# Reading a nanobody's interface with the toxin CcdB

Our target is CcdB from Leclercia, a member of a bacterial toxin family known for poisoning DNA gyrase. The site is mostly loops, with some strand and helix, and it mixes charged side chains with hydrophobic patches.

Here is the target: MQFCVYRNKGKNKAYPYLLEVQSPLADDYLGAKLVIPLAKSDFFSSKIPERMFPLVVINGQQYRLITADIVAAPNELFGDKVADLRHQSDLIKGAIDFMFYGF

And here is our starting nanobody: QVQLAETGGGLVQPGGARTLSCAASESISRFLLMGWYRQAPGKPRELVAEITRAGVTAYGDSLKGRFTISRDNAANTVNLQMNNLAPEDTALYYCNAFLWASIKHYDYWGQGTQVTVSS

Co-folded model of the target and the binder:
Amino acid sequence: MQFCVYRNKGKNKAYPYLLEVQSPLADDYLGAKLVIPLAKSDFFSSKIPERMFPLVVINGQQYRLITADIVAAPNELFGDKVADLRHQSDLIKGAIDFMFYGF
Amino acid sequence: QVQLAETGGGLVQPGGARTLSCAASESISRFLLMGWYRQAPGKPRELVAEITRAGVTAYGDSLKGRFTISRDNAANTVNLQMNNLAPEDTALYYCNAFLWASIKHYDYWGQGTQVTVSS
Repeated sequence: MQFCVYRNKGKNKAYPYLLEVQSPLADDYLGAKLVIPLAKSDFFSSKIPERMFPLVVINGQQYRLITADIVAAPNELFGDKVADLRHQSDLIKGAIDFMFYGF
Repeated sequence: QVQLAETGGGLVQPGGARTLSCAASESISRFLLMGWYRQAPGKPRELVAEITRAGVTAYGDSLKGRFTISRDNAANTVNLQMNNLAPEDTALYYCNAFLWASIKHYDYWGQGTQVTVSS
């Protein structure tokens, strides 16, 4: 579901969670969905635009949207749903708008 | 078809340092994730370090302070700086690259480079 967060069943530790950003109108056309990966918040320097890499809270811990790595993830790599961020959809859309359009 | 070539292995004294380099036959920006794994004889292969296309890193347990992974887009390499090496770091070190290609994912491995820490 758009703006929900799922466990990444892939092997990488750097991106434990996947935020689905694909519109439900595009569902079922591909065996994959567009995601923004989430990473733990502690690594980025102050030079990175906060608007492009916003913070969210997943089960009491802070993560960053790694908007620069927006990618189609195979459906088989989606694990359990762990969060629903629809109440923060404007924050997520803002990161995407900054990445694609600079505003 | 993707080929990964590790260099920089060899014999090193305890407390020493070494840089491993992984060159890819394709642009490293194609892969979502590249990394280093190691395997000592009789032990399972374990993650040493990984780095994403966006520069996010993760490390195996207790390795972060001593080992550093980096990307060099100009050289098309992923590098592992290893400091304060100890005999327990003796292993065959493998480069790995990971790709999501729409509905499939692919995993590529190098042949490995031996690092031996002699007492």

Numbering runs sequentially along each chain, without an antibody scheme. All structures and binding effects here are model predictions, so experiments might tell a different story.

Each candidate carries one mutation in the binder, and we compare it with the best design so far, which we call the reference.

## L33I

As a variant of the starting design, L33I is predicted to be a much stronger binder. This CDR1 position packs against target N12 with either side chain. Around it, binder L32 now reaches target Y15 and binder I103 reaches target L30, while binder E50 and F98 lose their packing on target K13 and K11, respectively. Perhaps the β-branched isoleucine settles the neighbouring loops differently. We carry L33I forward.

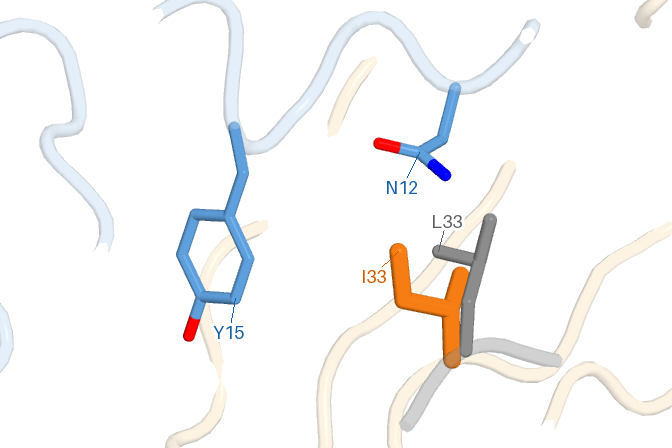
L33I beside target N12 and Y15, with the old side chain in gray, the new one in orange and target residues in blue. Only one of the repeated predictions is pictured each time, with dashes for its possible hydrogen bonds; only those that persist from model to model count as bonds in the text.

## L32V

L32V leaves the binder's predicted hold looser than the reference's. This CDR1 leucine spans target Y15 and D69, whereas valine keeps only Y15. The backbone hydrogen bond from binder A54 to D69 also goes, so valine is probably too short to support this corner.

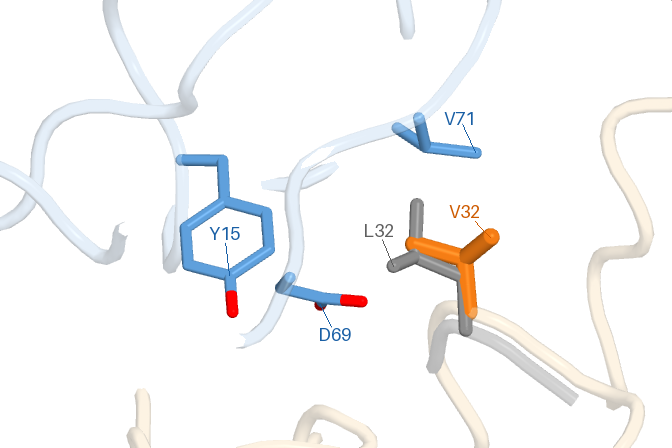
L32V with target Y15, D69 and V71.

## T57S

If we apply T57S in CDR2, binding is expected to go down. Both threonine and serine merely graze target F43, and elsewhere binder I103 loses target L30. The direct contacts offer little explanation, though the missing methyl group might matter to the loop's shape.

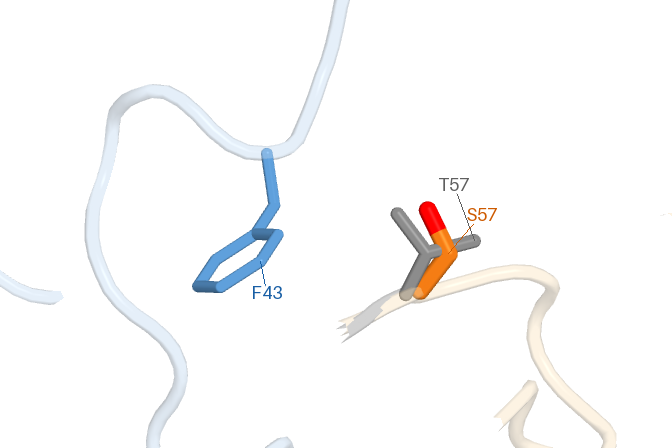
T57S near target F43.

## A58K

After A58K, predicted binding is sharply reduced. This CDR2 alanine sits against target K13 and A14, and with lysine the model finds no reliable arrangement of the complex. A long, positive side chain plausibly crowds the spot while facing another positive charge.

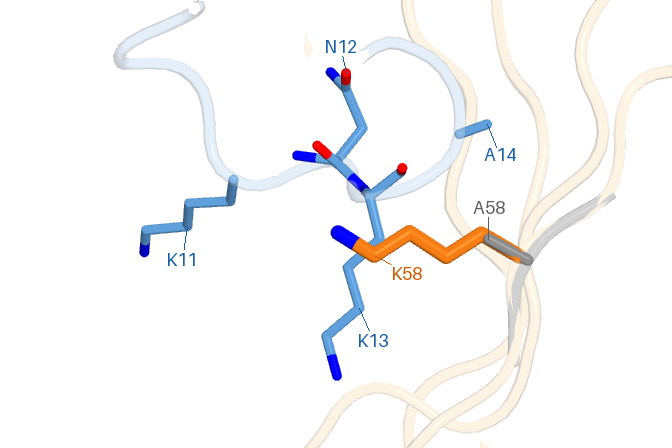
A58K laid onto the earlier design's pose, with target K11, N12, K13 and A14.

## V56I

V56I is predicted to bind about as well as the reference. From CDR2, valine nestles among target A14, Y15, A39, F43, F44 and I66. Isoleucine keeps all but A14, so this hydrophobic patch seems to accept an extra carbon without rewarding it. We keep valine.

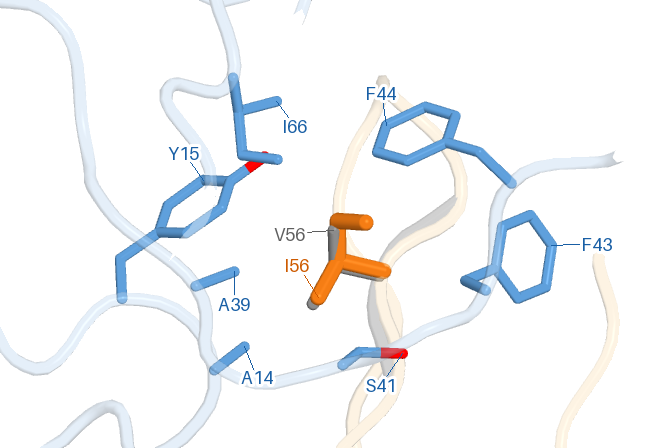
V56I among target A14, Y15, A39, F43, F44 and I66.

## S102N

S102N leaves the modelled hold much as it was. This CDR3 serine only brushes target L30, A32, A72, A73 and P74. Asparagine brushes the same residues apart from L30, and its amide finds no hydrogen-bond partner on the target.

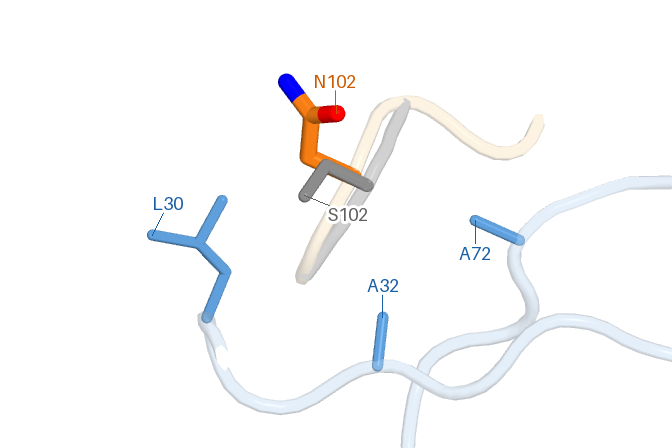
S102N near target L30, A32 and A72.

## Y59I

With Y59I, we expect binding to fall. The CDR2 tyrosine has only a light touch on target K13, and isoleucine makes no consistent contact. Binder D61 also loses its salt bridge to K13, which suggests that the ring may help position this stretch of the nanobody.

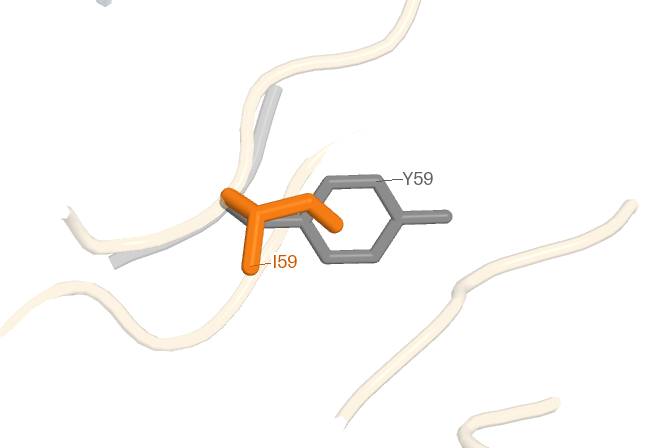
Y59I, with no target residue close enough to be drawn.

## S102G

Predicted binding after S102G is essentially unchanged. Glycine drops the faint contact with target L30 but still skims target A32 and the stretch from A72 to P74. The serine hydroxyl apparently contributes little.

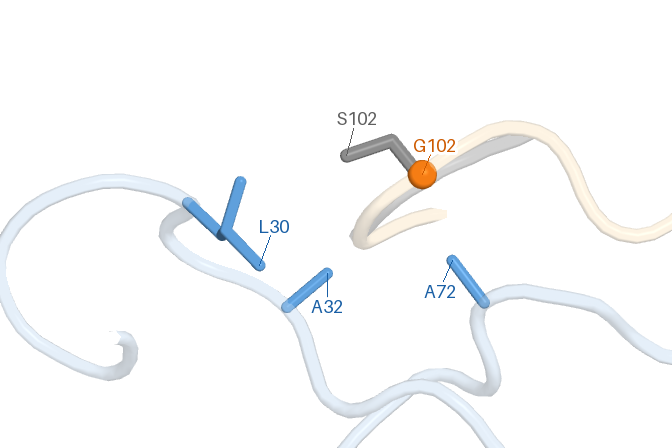
S102G near target L30, A32 and A72.

## T52Y

T52Y makes a far weaker binder in the model. The CDR2 threonine both packs against target Y15 and hydrogen-bonds to it, and with tyrosine there is no trustworthy pose. Tyrosine still offers a hydroxyl, but at the end of a large ring that probably cannot fit here.

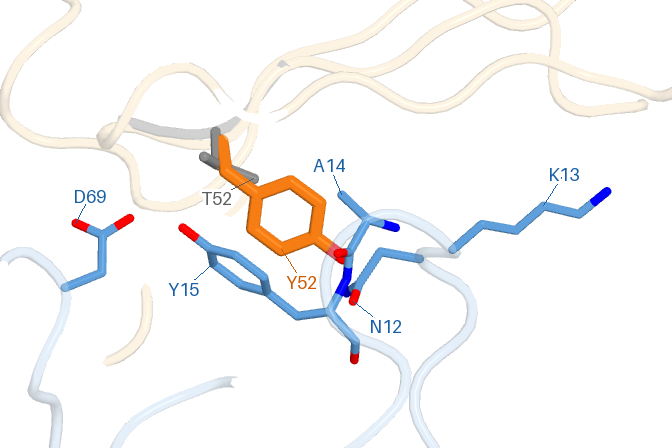
T52Y laid onto the earlier design's pose, with target N12, K13, A14, Y15 and D69.

## E50Y

E50Y leaves the predicted hold far looser. This CDR2 glutamate packs against target N12 and A14 and hydrogen-bonds to the backbone of target K13 and A14. The variant cannot be placed with confidence. A carboxylate is well suited to gripping backbone NH groups, and a bulky phenol is unlikely to reproduce that geometry.

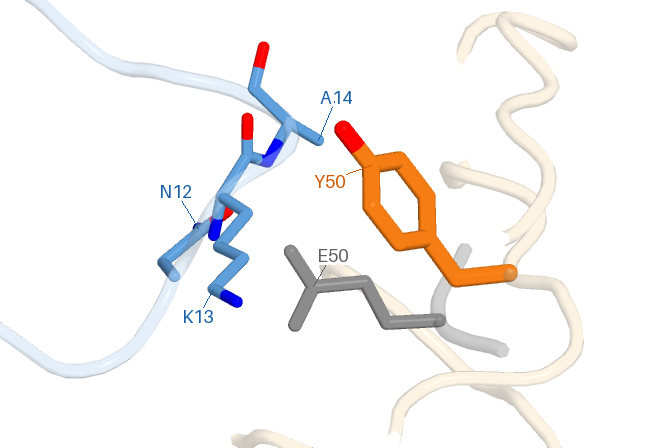
E50Y with target N12, K13 and A14.

## V56A

If we apply V56A, computed binding drops steeply. Of the patch that valine fills, alanine retains only target F44, and the links from binder A54 to target D69 and binder D61 to target K13 disappear. New contacts form, including a backbone hydrogen bond between binder T57 and target F43, but they do not compensate. Recall that isoleucine is tolerated, so the patch seems to need at least valine's bulk.

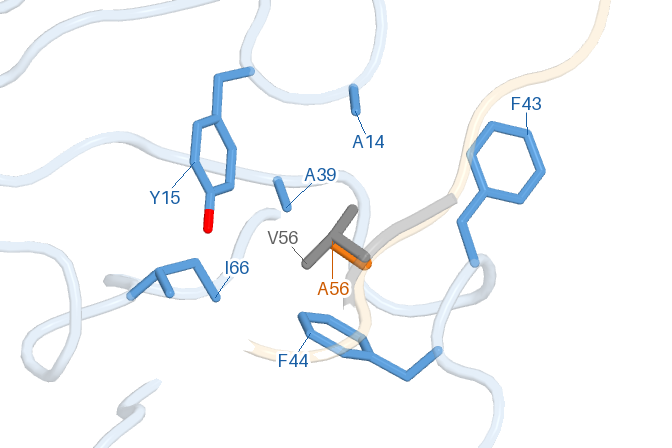
V56A among target A14, Y15, A39, F43, F44 and I66.

## I103A

After I103A, predicted binding is improved. In CDR3, isoleucine packs against target L30 and G31, while alanine keeps only G31. Less contact does better here, which the contacts alone do not explain, although a small side chain might let the loop sit more comfortably. I103A joins L33I in the reference.

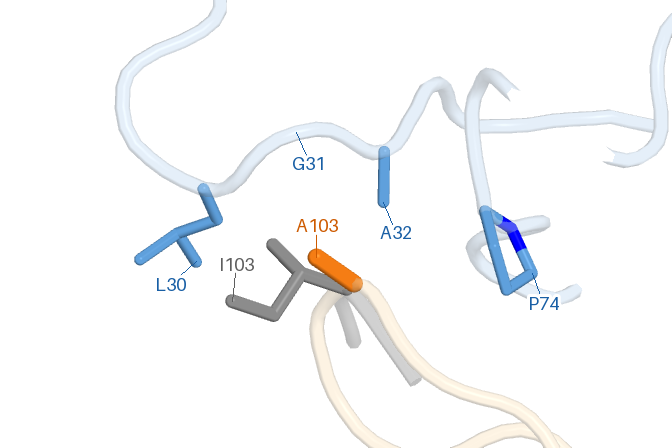
I103A with target L30, G31, A32 and P74.

## S102A

S102A is modelled as about equal to the new reference. Serine's glancing contacts with target L30, A32 and P74 give way to no lasting contact at all. With asparagine and glycine also neutral, this side chain appears to carry little of the interface.

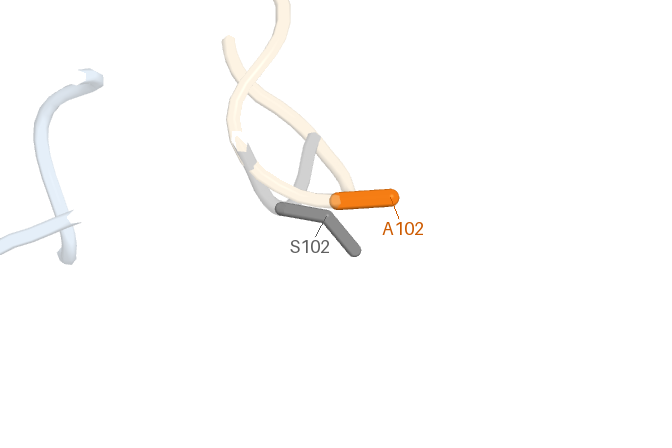
S102A, with no target residue close enough to be drawn.

## K104V

K104V loosens the predicted hold. Lysine and valine alike only skirt target P74, so the contacts do not tell us why. Losing a charge or adding a β-branch could affect CDR3 itself, but that is conjecture.

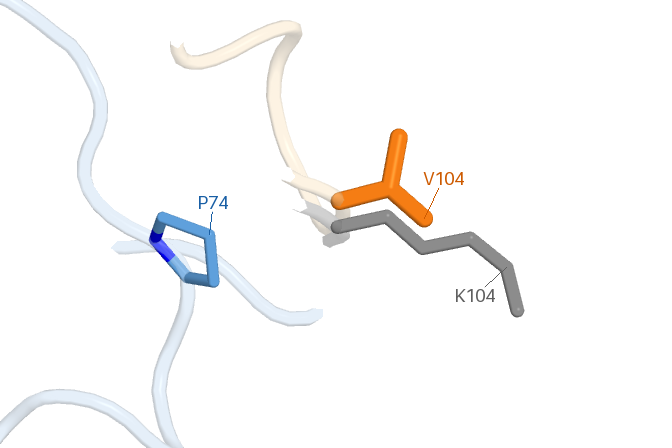
K104V near target P74.

## F98E

With F98E, binding is expected to go up. This CDR3 phenylalanine hardly engages target K11 and N12, whereas glutamate forms a salt bridge with K11. Framework W109 of the binder now packs against that lysine too. Target K13 loses its bonds to binder Y59 and D61, but pairing an acid with K11 seems to outweigh this. We add F98E to the reference.

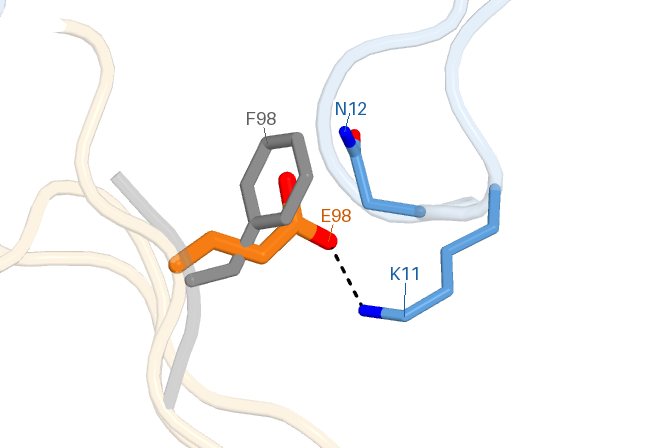
F98E with target K11 and N12.

## L32Y

Predicted binding after L32Y is reduced. Tyrosine keeps leucine's contacts with target Y15 and D69, adds target V71 and hydrogen-bonds to the D69 backbone. But notice that binder W100 loses target L18, so the ring may be disturbing its neighbour. Since valine also does worse, leucine looks like the best fit of those tried.

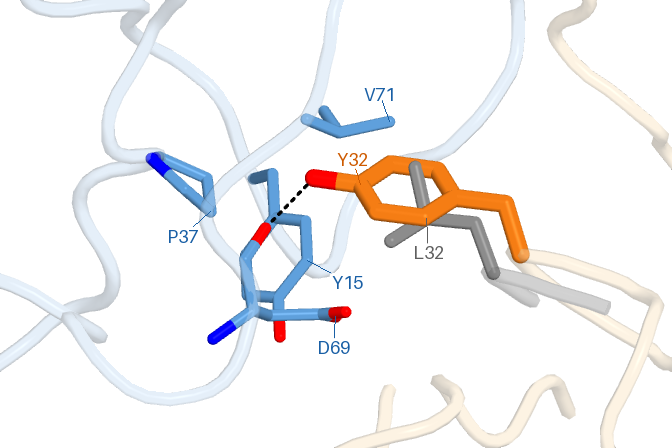
L32Y with target Y15, P37, D69 and V71.

## D107Y

As a variant of the reference, D107Y is predicted to be about equally effective. In CDR3, aspartate's salt bridge to target K11 becomes a hydrogen bond from tyrosine to the K11 backbone. Binder Y37, N96 and E98 also let go of that lysine. Meanwhile, binder D61 regains target K13 and binder H105 packs against target E76, so gains and losses may cancel. We keep aspartate.

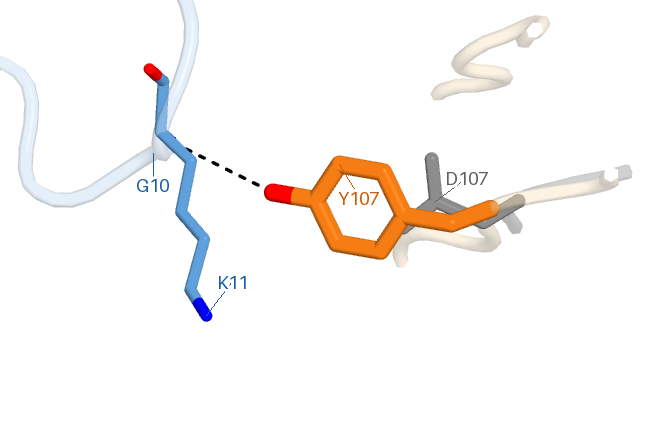
D107Y with target G10 and K11.

## R53K

R53K leaves the computed hold about where it was. The CDR2 arginine forms a salt bridge with target D69, while lysine keeps the charge but hardly reaches that partner. This bridge may therefore contribute little, and we keep arginine.

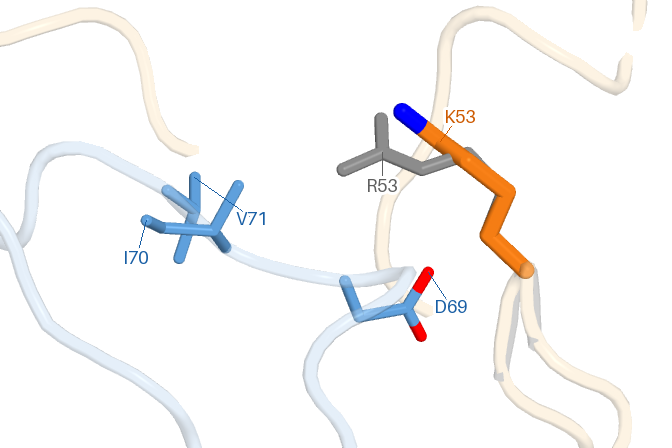
R53K with target D69, I70 and V71.

## The final design

Our best design is L33I/F98E/I103A. It is predicted to bind far better than the start, with a confidently modelled interface.

Its sequence is: QVQLAETGGGLVQPGGARTLSCAASESISRFLIMGWYRQAPGKPRELVAEITRAGVTAYGDSLKGRFTISRDNAANTVNLQMNNLAPEDTALYYCNAELWASAKHYDYWGQGTQVTVSS

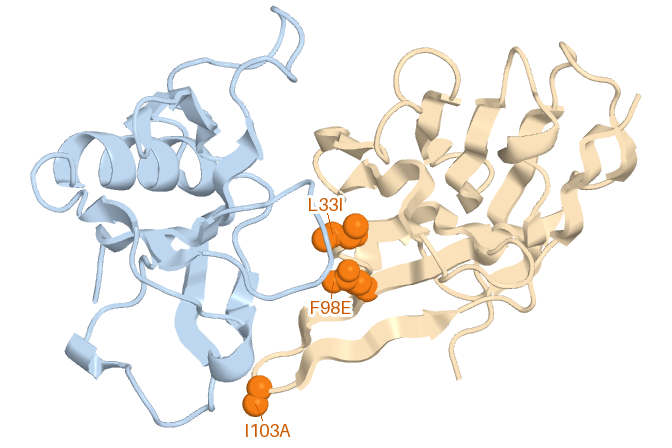
The whole final complex, with the target in pale blue, the binder in pale orange and side chains that differ from the start as orange spheres.

## What this target wants from a binder

Start with the target's loop from K11 to Y15. The predictions favor acidic and polar partners here: binder E98, D107 and N96 around K11, and binder E50 against the backbone of K13 and A14. D107 can be exchanged for tyrosine at little apparent cost. Close by, they favor isoleucine at binder position 33 and compact residues at 52 and 58, namely threonine and alanine.

Next come the hydrophobic surfaces. The patch around target Y15, A39, F43 and I66 suits valine or isoleucine at binder position 56, and leucine at 32 bridges target Y15 and D69. Binder W100 lies across target L18, V71, A73, P74 and L77, although no candidate tests it directly. Beside target G31, alanine is favored over isoleucine at binder position 103.

Finally, the predictions argue most strongly against tyrosine at binder positions 50 and 52, lysine at 58 and alanine at 56. They also favor keeping binder T57, Y59 and K104, despite their light contacts. The freedom lies at binder position 102, which accepts several small or polar residues, and at 53, where either arginine or lysine serves.